The target is a nuclear transport factor 2 family protein from Priestia megaterium.

Target sequence: MNYLPLSIGGFFQFANDNNYKNFMGVFTKDAYVFDEKKKIKGIEAIEKWSENAIFNPNVKFKIKNYTEQGDRITVTVEVDGDFDKTDLPSPLLIDHRFKLRSGKIEELICSETKHITS

Starting nanobody (VHH), numbered sequentially along the chain: QVQLVESGGGLVQPGGSLRLSCAASGIIFVAGIVGWYRQAPGKQRELVARSQYLVPPIYADSVKGRFTISRDNDKSTVYLQMNSLKPEDTAVYYCNIKYLEVEGGGQAESWGQGTQVTVSS

Predicted starting complex, target first:
């Protein structure tokens, strides 16, 4: 795979560009995000999640690695932004595991990267 | 539908340089996968370069180290910098974009009309 699906590429690109309107367009209407042990279901909840987790703290992503396994794509990103970094690793690496339906994000699971792929 | 307009082609001597531009309108350009293709007389169209935001670009082996794809999101424009041009680079160059439609949930693809590049002494 020499490129990411358009919705996954858009997730990171629109986030980095503060493009709030188009960011929400990458998700299915019934999409689900799992982040920090919380389940976030549906477009309205995901929009609020993105404001709190990404846009308000001015989060920026740098893609370090991505892999495909079955029907899921995992993108490992370096994460920075205007948040308290006390007790966080430097750099902070987060795995974003995506499942798509009809080219849009149906499921996103965020987790701290346990193993850095060499 | 997205419309693409190429420019910057022309006649150049071997070893010379050209910069191709592809201006896009009416789309979420920043989320697209953009590419340059070329077609020489009597040959099939071939990929020259492909770019996606935050993903390393891909180049045909025949142009690696000589061509560079880049983009200017503020101008919705993709560029192909072509250095150390050879007669074998003579072709019509086409830009292409694959993009996610915001409504309807599908992806779409658009091609430009092409711009001629001729490398000749």
């Amino acid at each position: 795979m020499n490129y990411l699906p358009l919705s996954i590429g858009g997730f990171f690109q629109f986030a980095n560009d503060n493009n709030y309107k188009n960011f929400m367009g990458v998700f299915t209407k019934d999409a689900y995000v799992f982040d920090e042990k919380k389940k976030i279901k549906g477009i309205e909840a995901i929009e609020k999640w993105s404001e709190n987790a990404i846009f308000n703290p001015n989060v920026k992503f740098k893609i370090k690695n991505y892999t495909e396994q079955g029907d899921r794509i995992t993108v490992t990103v370096e994460v920075d932004g205007d948040f308290d970094k006390t007790d966080l690793p430097s750099p902070l690496l987060i795995d974003h595991r995506f499942k798509l339906r009809s080219g849009k994000i149906e499921e996103l699971i965020c987790s701290e990267t346990k193993h850095i792929t060499s | 539908q997205v419309q693409l307009v190429e420019s910057g082609g022309g006649l150049v001597q071997p070893g010379g340089s050209l910069r191709l531009s592809c201006a896009a309108s009416g789309i979420i350009f920043v989320a697209g996968i953009v590419g340059w293709y070329r077609q020489a007389p009597g040959k099939q169209r071939e990929l020259v370069a492909r770019s996606q935001y935050l993903v390393p670009p891909i180049y045909a082996d025949s142009v690696k180290g000589r061509f560079t794809i880049s983009r200017d999101n503020d101008k919705s424009t993709v560029y192909l910098q072509m250095n150390s041009l050879k007669p074998e680079d003579t072709a019509v160059y086409y830009c292409n974009i694959k993009y996610l439609e915001v409504e309807g949930g599908g992806q779409a693809e658009s091609w430009g009309q092409g711009t001629q590049v001729t490398v000749s002494s």

All structures and binding outcomes here come from computational prediction, not from measurement.

## Variant 1: L54Q

L54Q is predicted to bind far better than the starting nanobody. The leucine, in CDR2, only rests against target I63. Glutamine keeps that contact and adds hydrogen bonds to the backbone of target F61 and I63. Its amide can both donate and accept, so pairing with exposed backbone groups on this strand is the likely source of the gain. Elsewhere, binder L100 picks up target F14, and binder A31 loses its backbone hydrogen bond to target Q13. This variant becomes the parent, the design on which further substitutions are made.

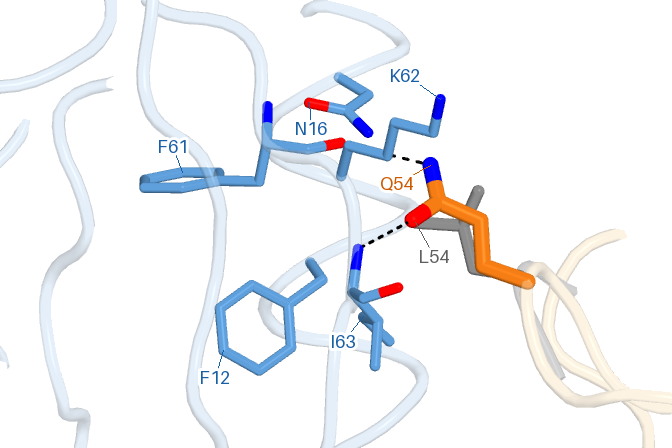
L54Q, with the old side chain in gray, the new one in orange, and target F12, N16, F61, K62 and I63 in blue. Each close-up shows one of several predicted models, with close polar atoms joined by dashes; the text follows the consensus of the predictions, so the two can differ.

## Variant 2: G32L+V102L+Q107D

Together, G32L+V102L+Q107D are predicted to improve binding. In CDR1, G32 only grazes target L6, whereas leucine reaches across a helix to target L6, G10, Q13 and F14. In CDR3, V102 has no consistent partner, while L102 meets target K21 and N22. D107 stays against target L6 but lacks the glutamine's hydrogen bond to the backbone of target G103.

Nearby, binder A31 replaces V30 in hydrogen bonding to target Q13, binder I28 and A31 leave target F14, and binder Y53 gains target F12. The leucines plausibly help by covering more surface, though this variant cannot separate the three substitutions. All three pass into the new parent.

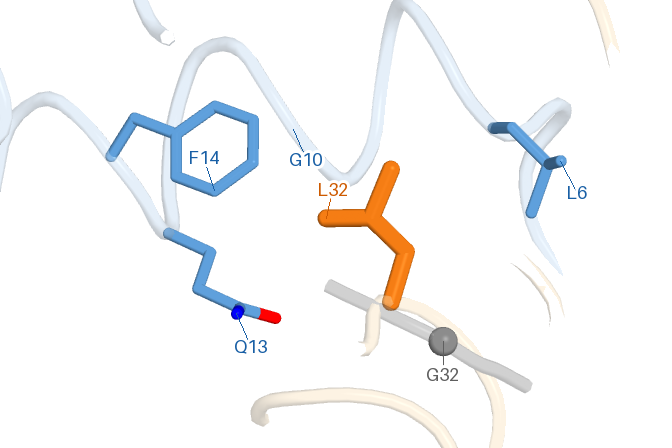
G32L beside target L6, G10, Q13 and F14.

## Variant 3: Y53R

Y53R is predicted to be severely damaging. The parent's CDR2 tyrosine lies against target F12, Q13 and N16 and hydrogen bonds to N16. With arginine, the nanobody cannot be placed reliably on the target, so there are no new contacts to interpret. A flexible, charged chain is presumably a poor substitute for the flat ring. The parent keeps Y53.

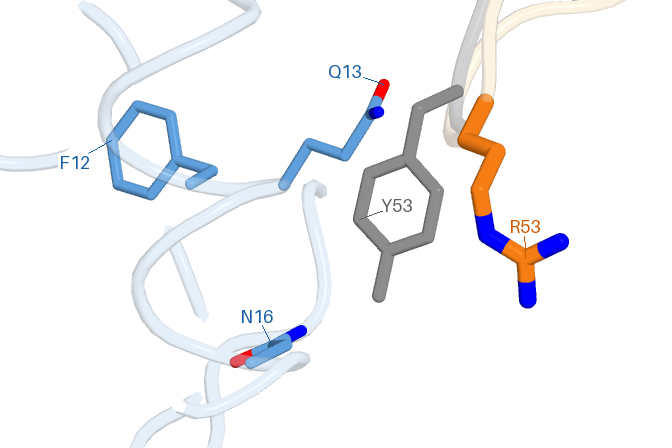
Y53R laid onto the parent's pose, with target F12, Q13 and N16.

## Variant 4: Q54I

With Q54I, the nanobody is predicted to bind far worse. Isoleucine touches target F12 and I63, but its side chain cannot hydrogen bond to the strand backbone. Binder Y53 also loses target F12, while binder Q52 gains target Y3. Both leucine and isoleucine fall well short of glutamine here, which suggests that hydrophobic contact cannot replace those bonds. Q54 stays.

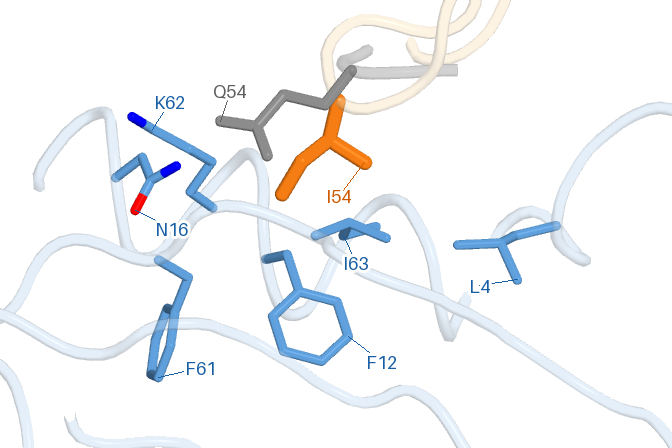
Q54I among target L4, F12, N16, F61, K62 and I63.

## Variant 5: L100I

L100I, in CDR3, is predicted to be advantageous. Both isomers sit against target L6 and S7, so the contacts do not explain the gain. Branching closer to the backbone might improve the fit or steady the loop, but that is conjecture. I100 is carried forward in the new parent.

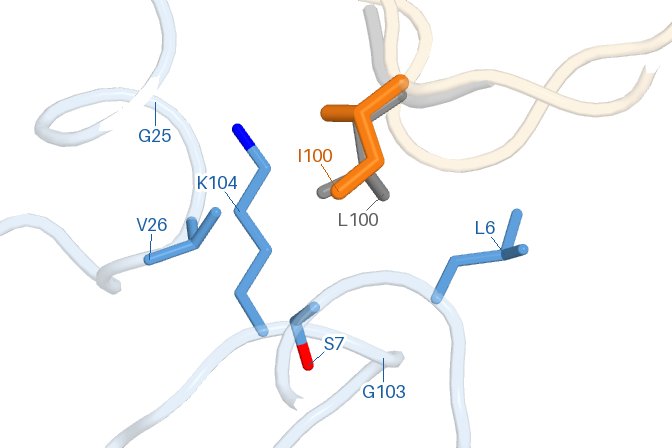
L100I with target L6, S7, G25, V26, G103 and K104.

## Variant 6: I58V

I58V is predicted to be tolerated, leaving binding about the same. This CDR2 isoleucine contacts target N2, which the shorter valine only just reaches. That contact near the target's N terminus therefore seems to contribute little. With nothing gained, the parent retains I58.

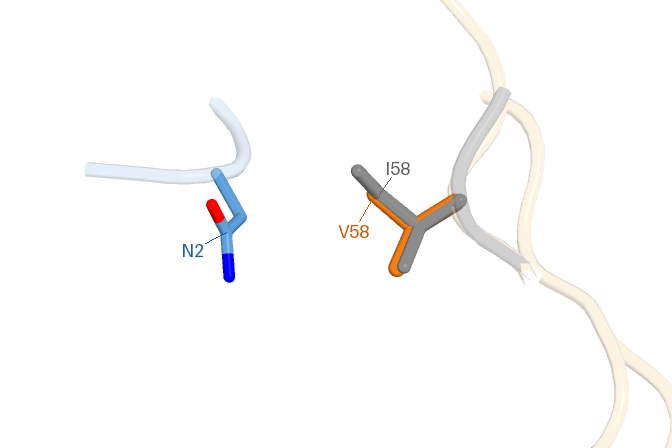
I58V next to target N2.

## Variant 7: L32P+Y53P+Q54V

L32P+Y53P+Q54V is predicted to impair binding severely. P32 only skims target L6 and Q13, where leucine covers a broad patch. P53 keeps target Q13 but loses F12 and N16, including the hydrogen bond. V54 touches target F12, Q13 and I63 without bonding to the strand. The hydrogen bond from binder A31 to target Q13 goes too.

Prolines restrict the backbone and may also distort the two loops, but the damage cannot be assigned to any one substitution. None is kept.

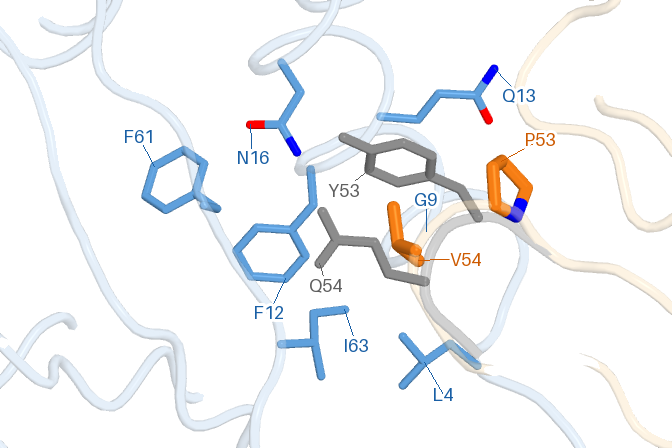
Q54V and Y53P, with target residues including F12, Q13, N16, F61 and I63.

## Variant 8: Y53H+I58F+Y99H

The Y53H+I58F+Y99H variant is predicted to bind worse than the parent. H53 preserves the tyrosine's partners, including the hydrogen bond to target N16. F58 loses target N2 and finds no stable replacement, while CDR3 position 99 stays at the fringe of target L6. Binder Q54 and V55 even gain target K62 and L4, respectively. These contacts identify no clear cause, and the parent is unchanged.

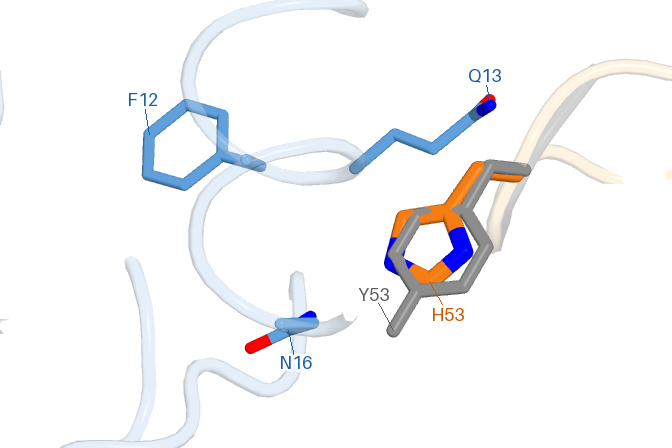
Y53H alongside target F12, Q13 and N16.

## Variant 9: V30S+L32A+V55I

V30S+L32A+V55I is predicted to be damaging. In CDR1, S30 trades faint contacts with target F14, N19 and N22 for one with Q13. In CDR2, I55 adds target L4 and I63 to the valine's contact with target Y66. A32, however, no longer holds onto the target.

Binder I28 and A31 move onto target F14, but A31 loses its hydrogen bond, binder Y53 loses target F12, and binder I100 loses target S7. Removing the leucine's bulk may outweigh the added contacts, although that substitution is not isolated here. The set is dropped.

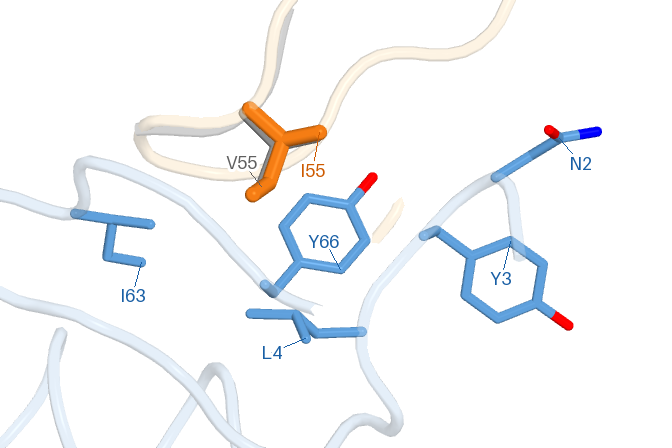
V55I with target N2, Y3, L4, I63 and Y66.

## Variant 10: V30F

V30F is predicted to impair binding. Phenylalanine settles against target F14 and N22, which valine merely brushes, and binder I58 loses target N2. That loss is a weak explanation, given that I58V is tolerated. The large ring may shift CDR1 unfavorably, but the contacts leave the cause open. V30 remains.

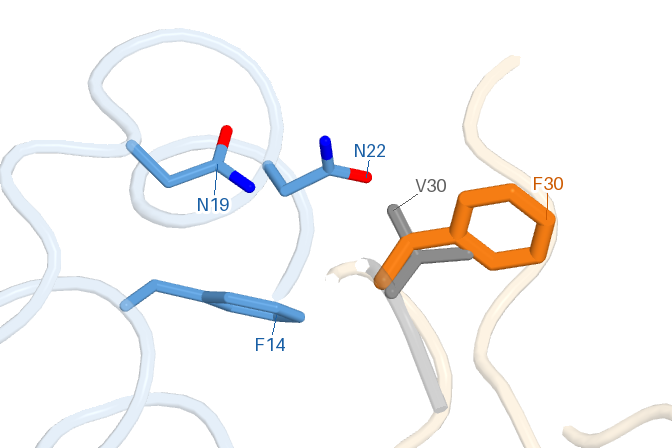
V30F near target F14, N19 and N22.

## Variant 11: L32N+Y53F+D107Q

Combining L32N+Y53F+D107Q gives a variant predicted to bind far worse. The polar N32 retains only glancing contact with target L6 and Q13. F53 keeps the ring against target F12, Q13 and N16, but has no hydroxyl to bond to N16. Q107 touches target L6 as aspartate does. Binder K98 and L102 also lose target L6 and K21, respectively.

Poorer packing at position 32 and the missing hydrogen bond could both contribute, in unknown proportions. The parent stands.

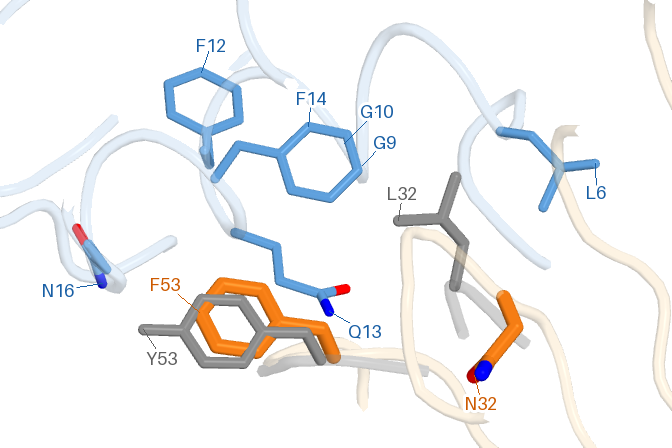
Y53F and L32N, with target residues including L6, G10, F12, Q13, F14 and N16.

## Variant 12: K98M

In CDR3, K98M is predicted to be tolerated, with essentially no change in binding. Both side chains lean on target L6. Lysine probably uses its hydrocarbon stem for this, which methionine can mimic without the charge. The parent keeps K98.

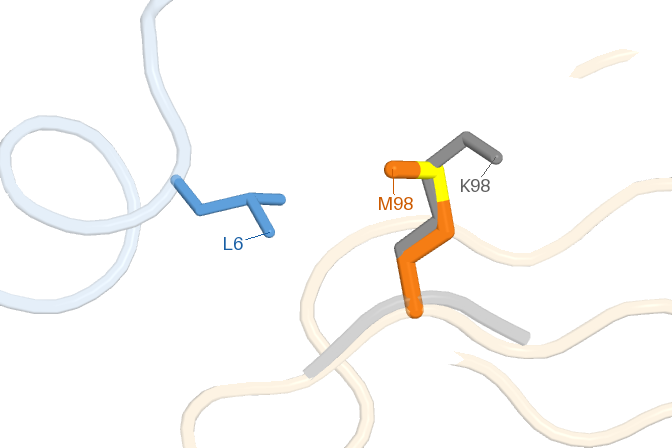
K98M beside target L6.

## Variant 13: D107I

D107I is predicted to bind worse. Isoleucine might seem a natural partner for target L6, but aspartate already makes that contact. Elsewhere, binder R50 and V55 lose target Y3 and Y66, respectively, while binder G105 gains a backbone hydrogen bond to target K104. The CDR3 substitution may thus reseat the nanobody at the expense of CDR2. D107 is retained.

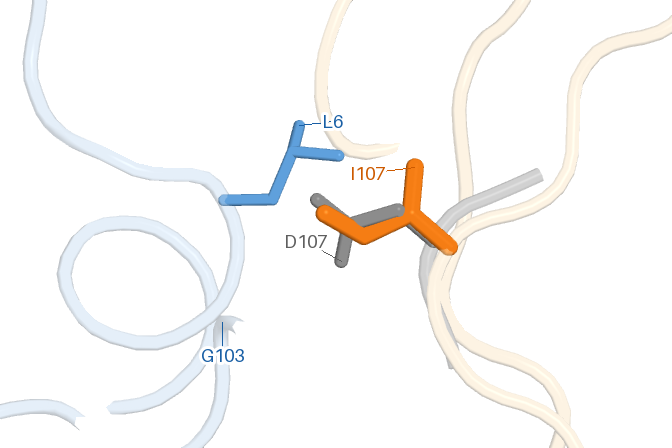
D107I with target L6 and G103.

## Variant 14: L102V

The reversion L102V is predicted to be damaging. Valine is one carbon shorter and scarcely reaches target K21 and N22, both of which leucine contacts. Binder L32 also loses target Q13, and a new backbone hydrogen bond from binder G105 to target K104 evidently does not compensate. This isolates one substitution from variant 2 and suggests that the leucine's reach is useful in itself. L102 stays.

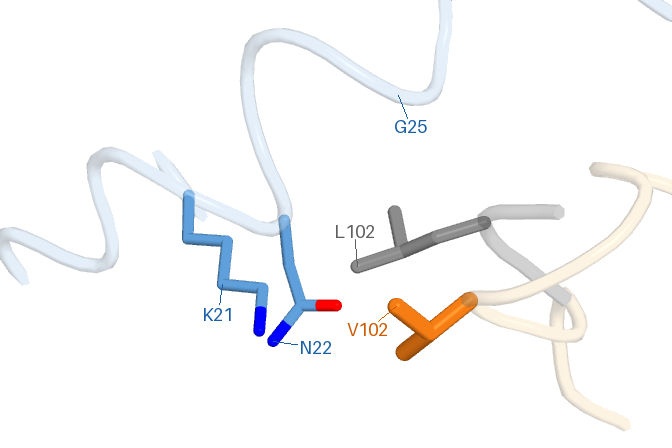
L102V near target K21, N22 and G25.

## Variant 15: L32D

L32D is predicted to impair binding. Of the leucine's contacts with target L6, G10, Q13 and F14, aspartate keeps only a trace of L6. Burying a carboxylate on this largely nonpolar patch would probably be costly, and proline, alanine and asparagine also fail to cover it.

Binder Y53 loses packing against target F12 and N16 as well, although binder L102 gains target G25 and a backbone hydrogen bond to target K104. The parent keeps L32.

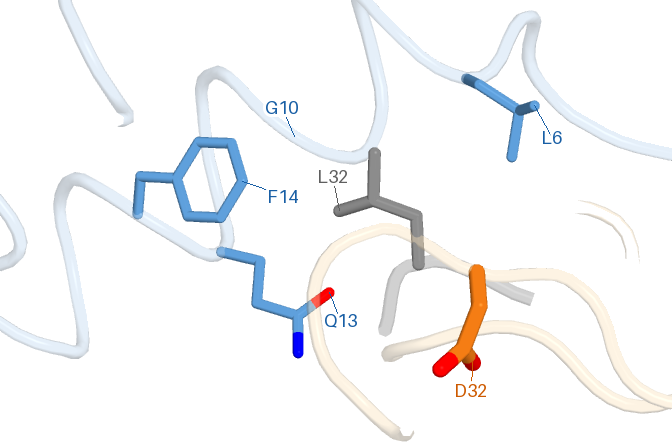
L32D with target L6, G10, Q13 and F14.

## Variant 16: Y53Q

With Y53Q, the nanobody is predicted to bind worse. Glutamine contacts only target Q13, giving up F12, N16 and the hydrogen bond. Binder Q54 gains target K62 and binder G105 bonds to target K104, apparently without making up the difference. Among the replacements for Y53, only histidine and phenylalanine retain its packing partners, suggesting that a flat aromatic ring fits this surface. The substitution is not adopted.

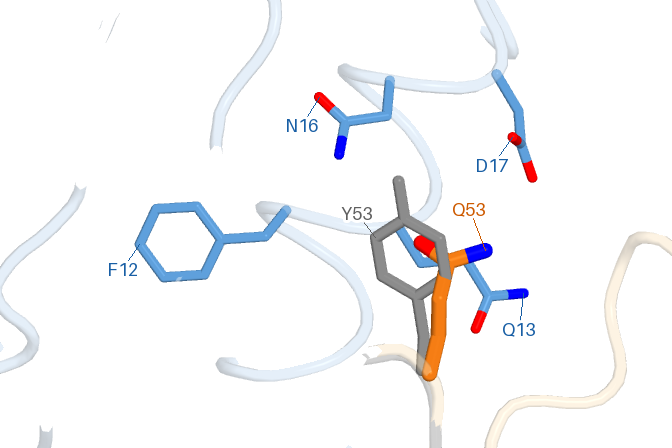
Y53Q beside target F12, Q13, N16 and D17.

## Variant 17: R50P

R50P, at the start of CDR2, is predicted to be damaging. Proline touches target Y3 as arginine does, and binder V55 gains target L4, so lost contacts do not account for the result. Proline lacks a backbone NH and may disturb the strand leading into the loop. R50 is kept.

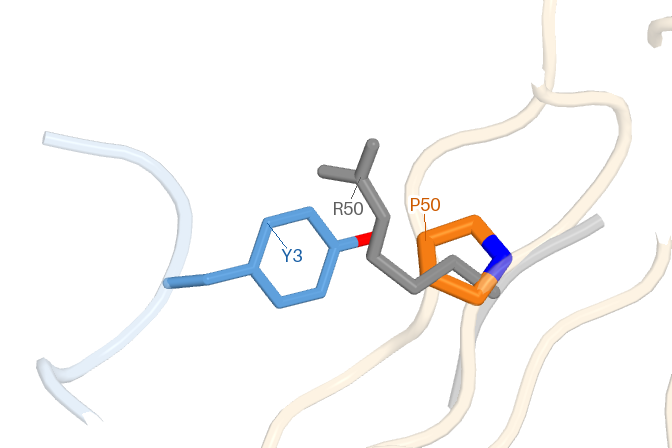
R50P next to target Y3.

## The resulting design

The best design is variant 5, which carries G32L+L54Q+L100I+V102L+Q107D and is predicted to bind far better than the starting nanobody, with a confidently modelled interface.

Final sequence: QVQLVESGGGLVQPGGSLRLSCAASGIIFVALIVGWYRQAPGKQRELVARSQYQVPPIYADSVKGRFTISRDNDKSTVYLQMNSLKPEDTAVYYCNIKYIELEGGGDAESWGQGTQVTVSS

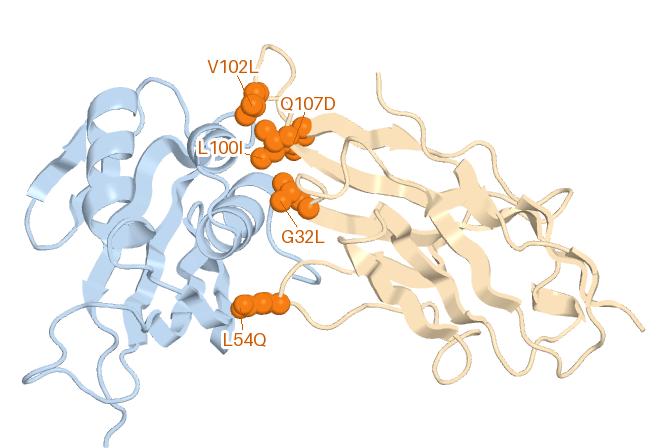
The final complex, with the target in pale blue, the binder in pale orange, and side chains that differ from the start as orange spheres.

The predictions favor a binder that covers the target's helical surface from L6 to N16 and hydrogen bonds to the strand at target F61 and I63. That calls for glutamine at binder position 54 to pair with the strand backbone, tyrosine at 53 to supply a ring and a bond to target N16, and a bulky nonpolar residue such as leucine at 32. In CDR3, they favor isoleucine over leucine at 100, against target L6 and S7, and leucine over valine at 102, reaching target K21 and N22. Aspartate fares better than isoleucine at 107, though its advantage over glutamine is never isolated. Binder positions 58 and 98 tolerate valine and methionine, respectively.

The predictions disfavor aliphatic side chains at binder position 54, loss of the aromatic ring at 53, small or polar residues at 32, phenylalanine at 30 and proline at 50. Added hydrophobic contact alone is a poor guide, since several variants gain it and are still predicted to bind worse.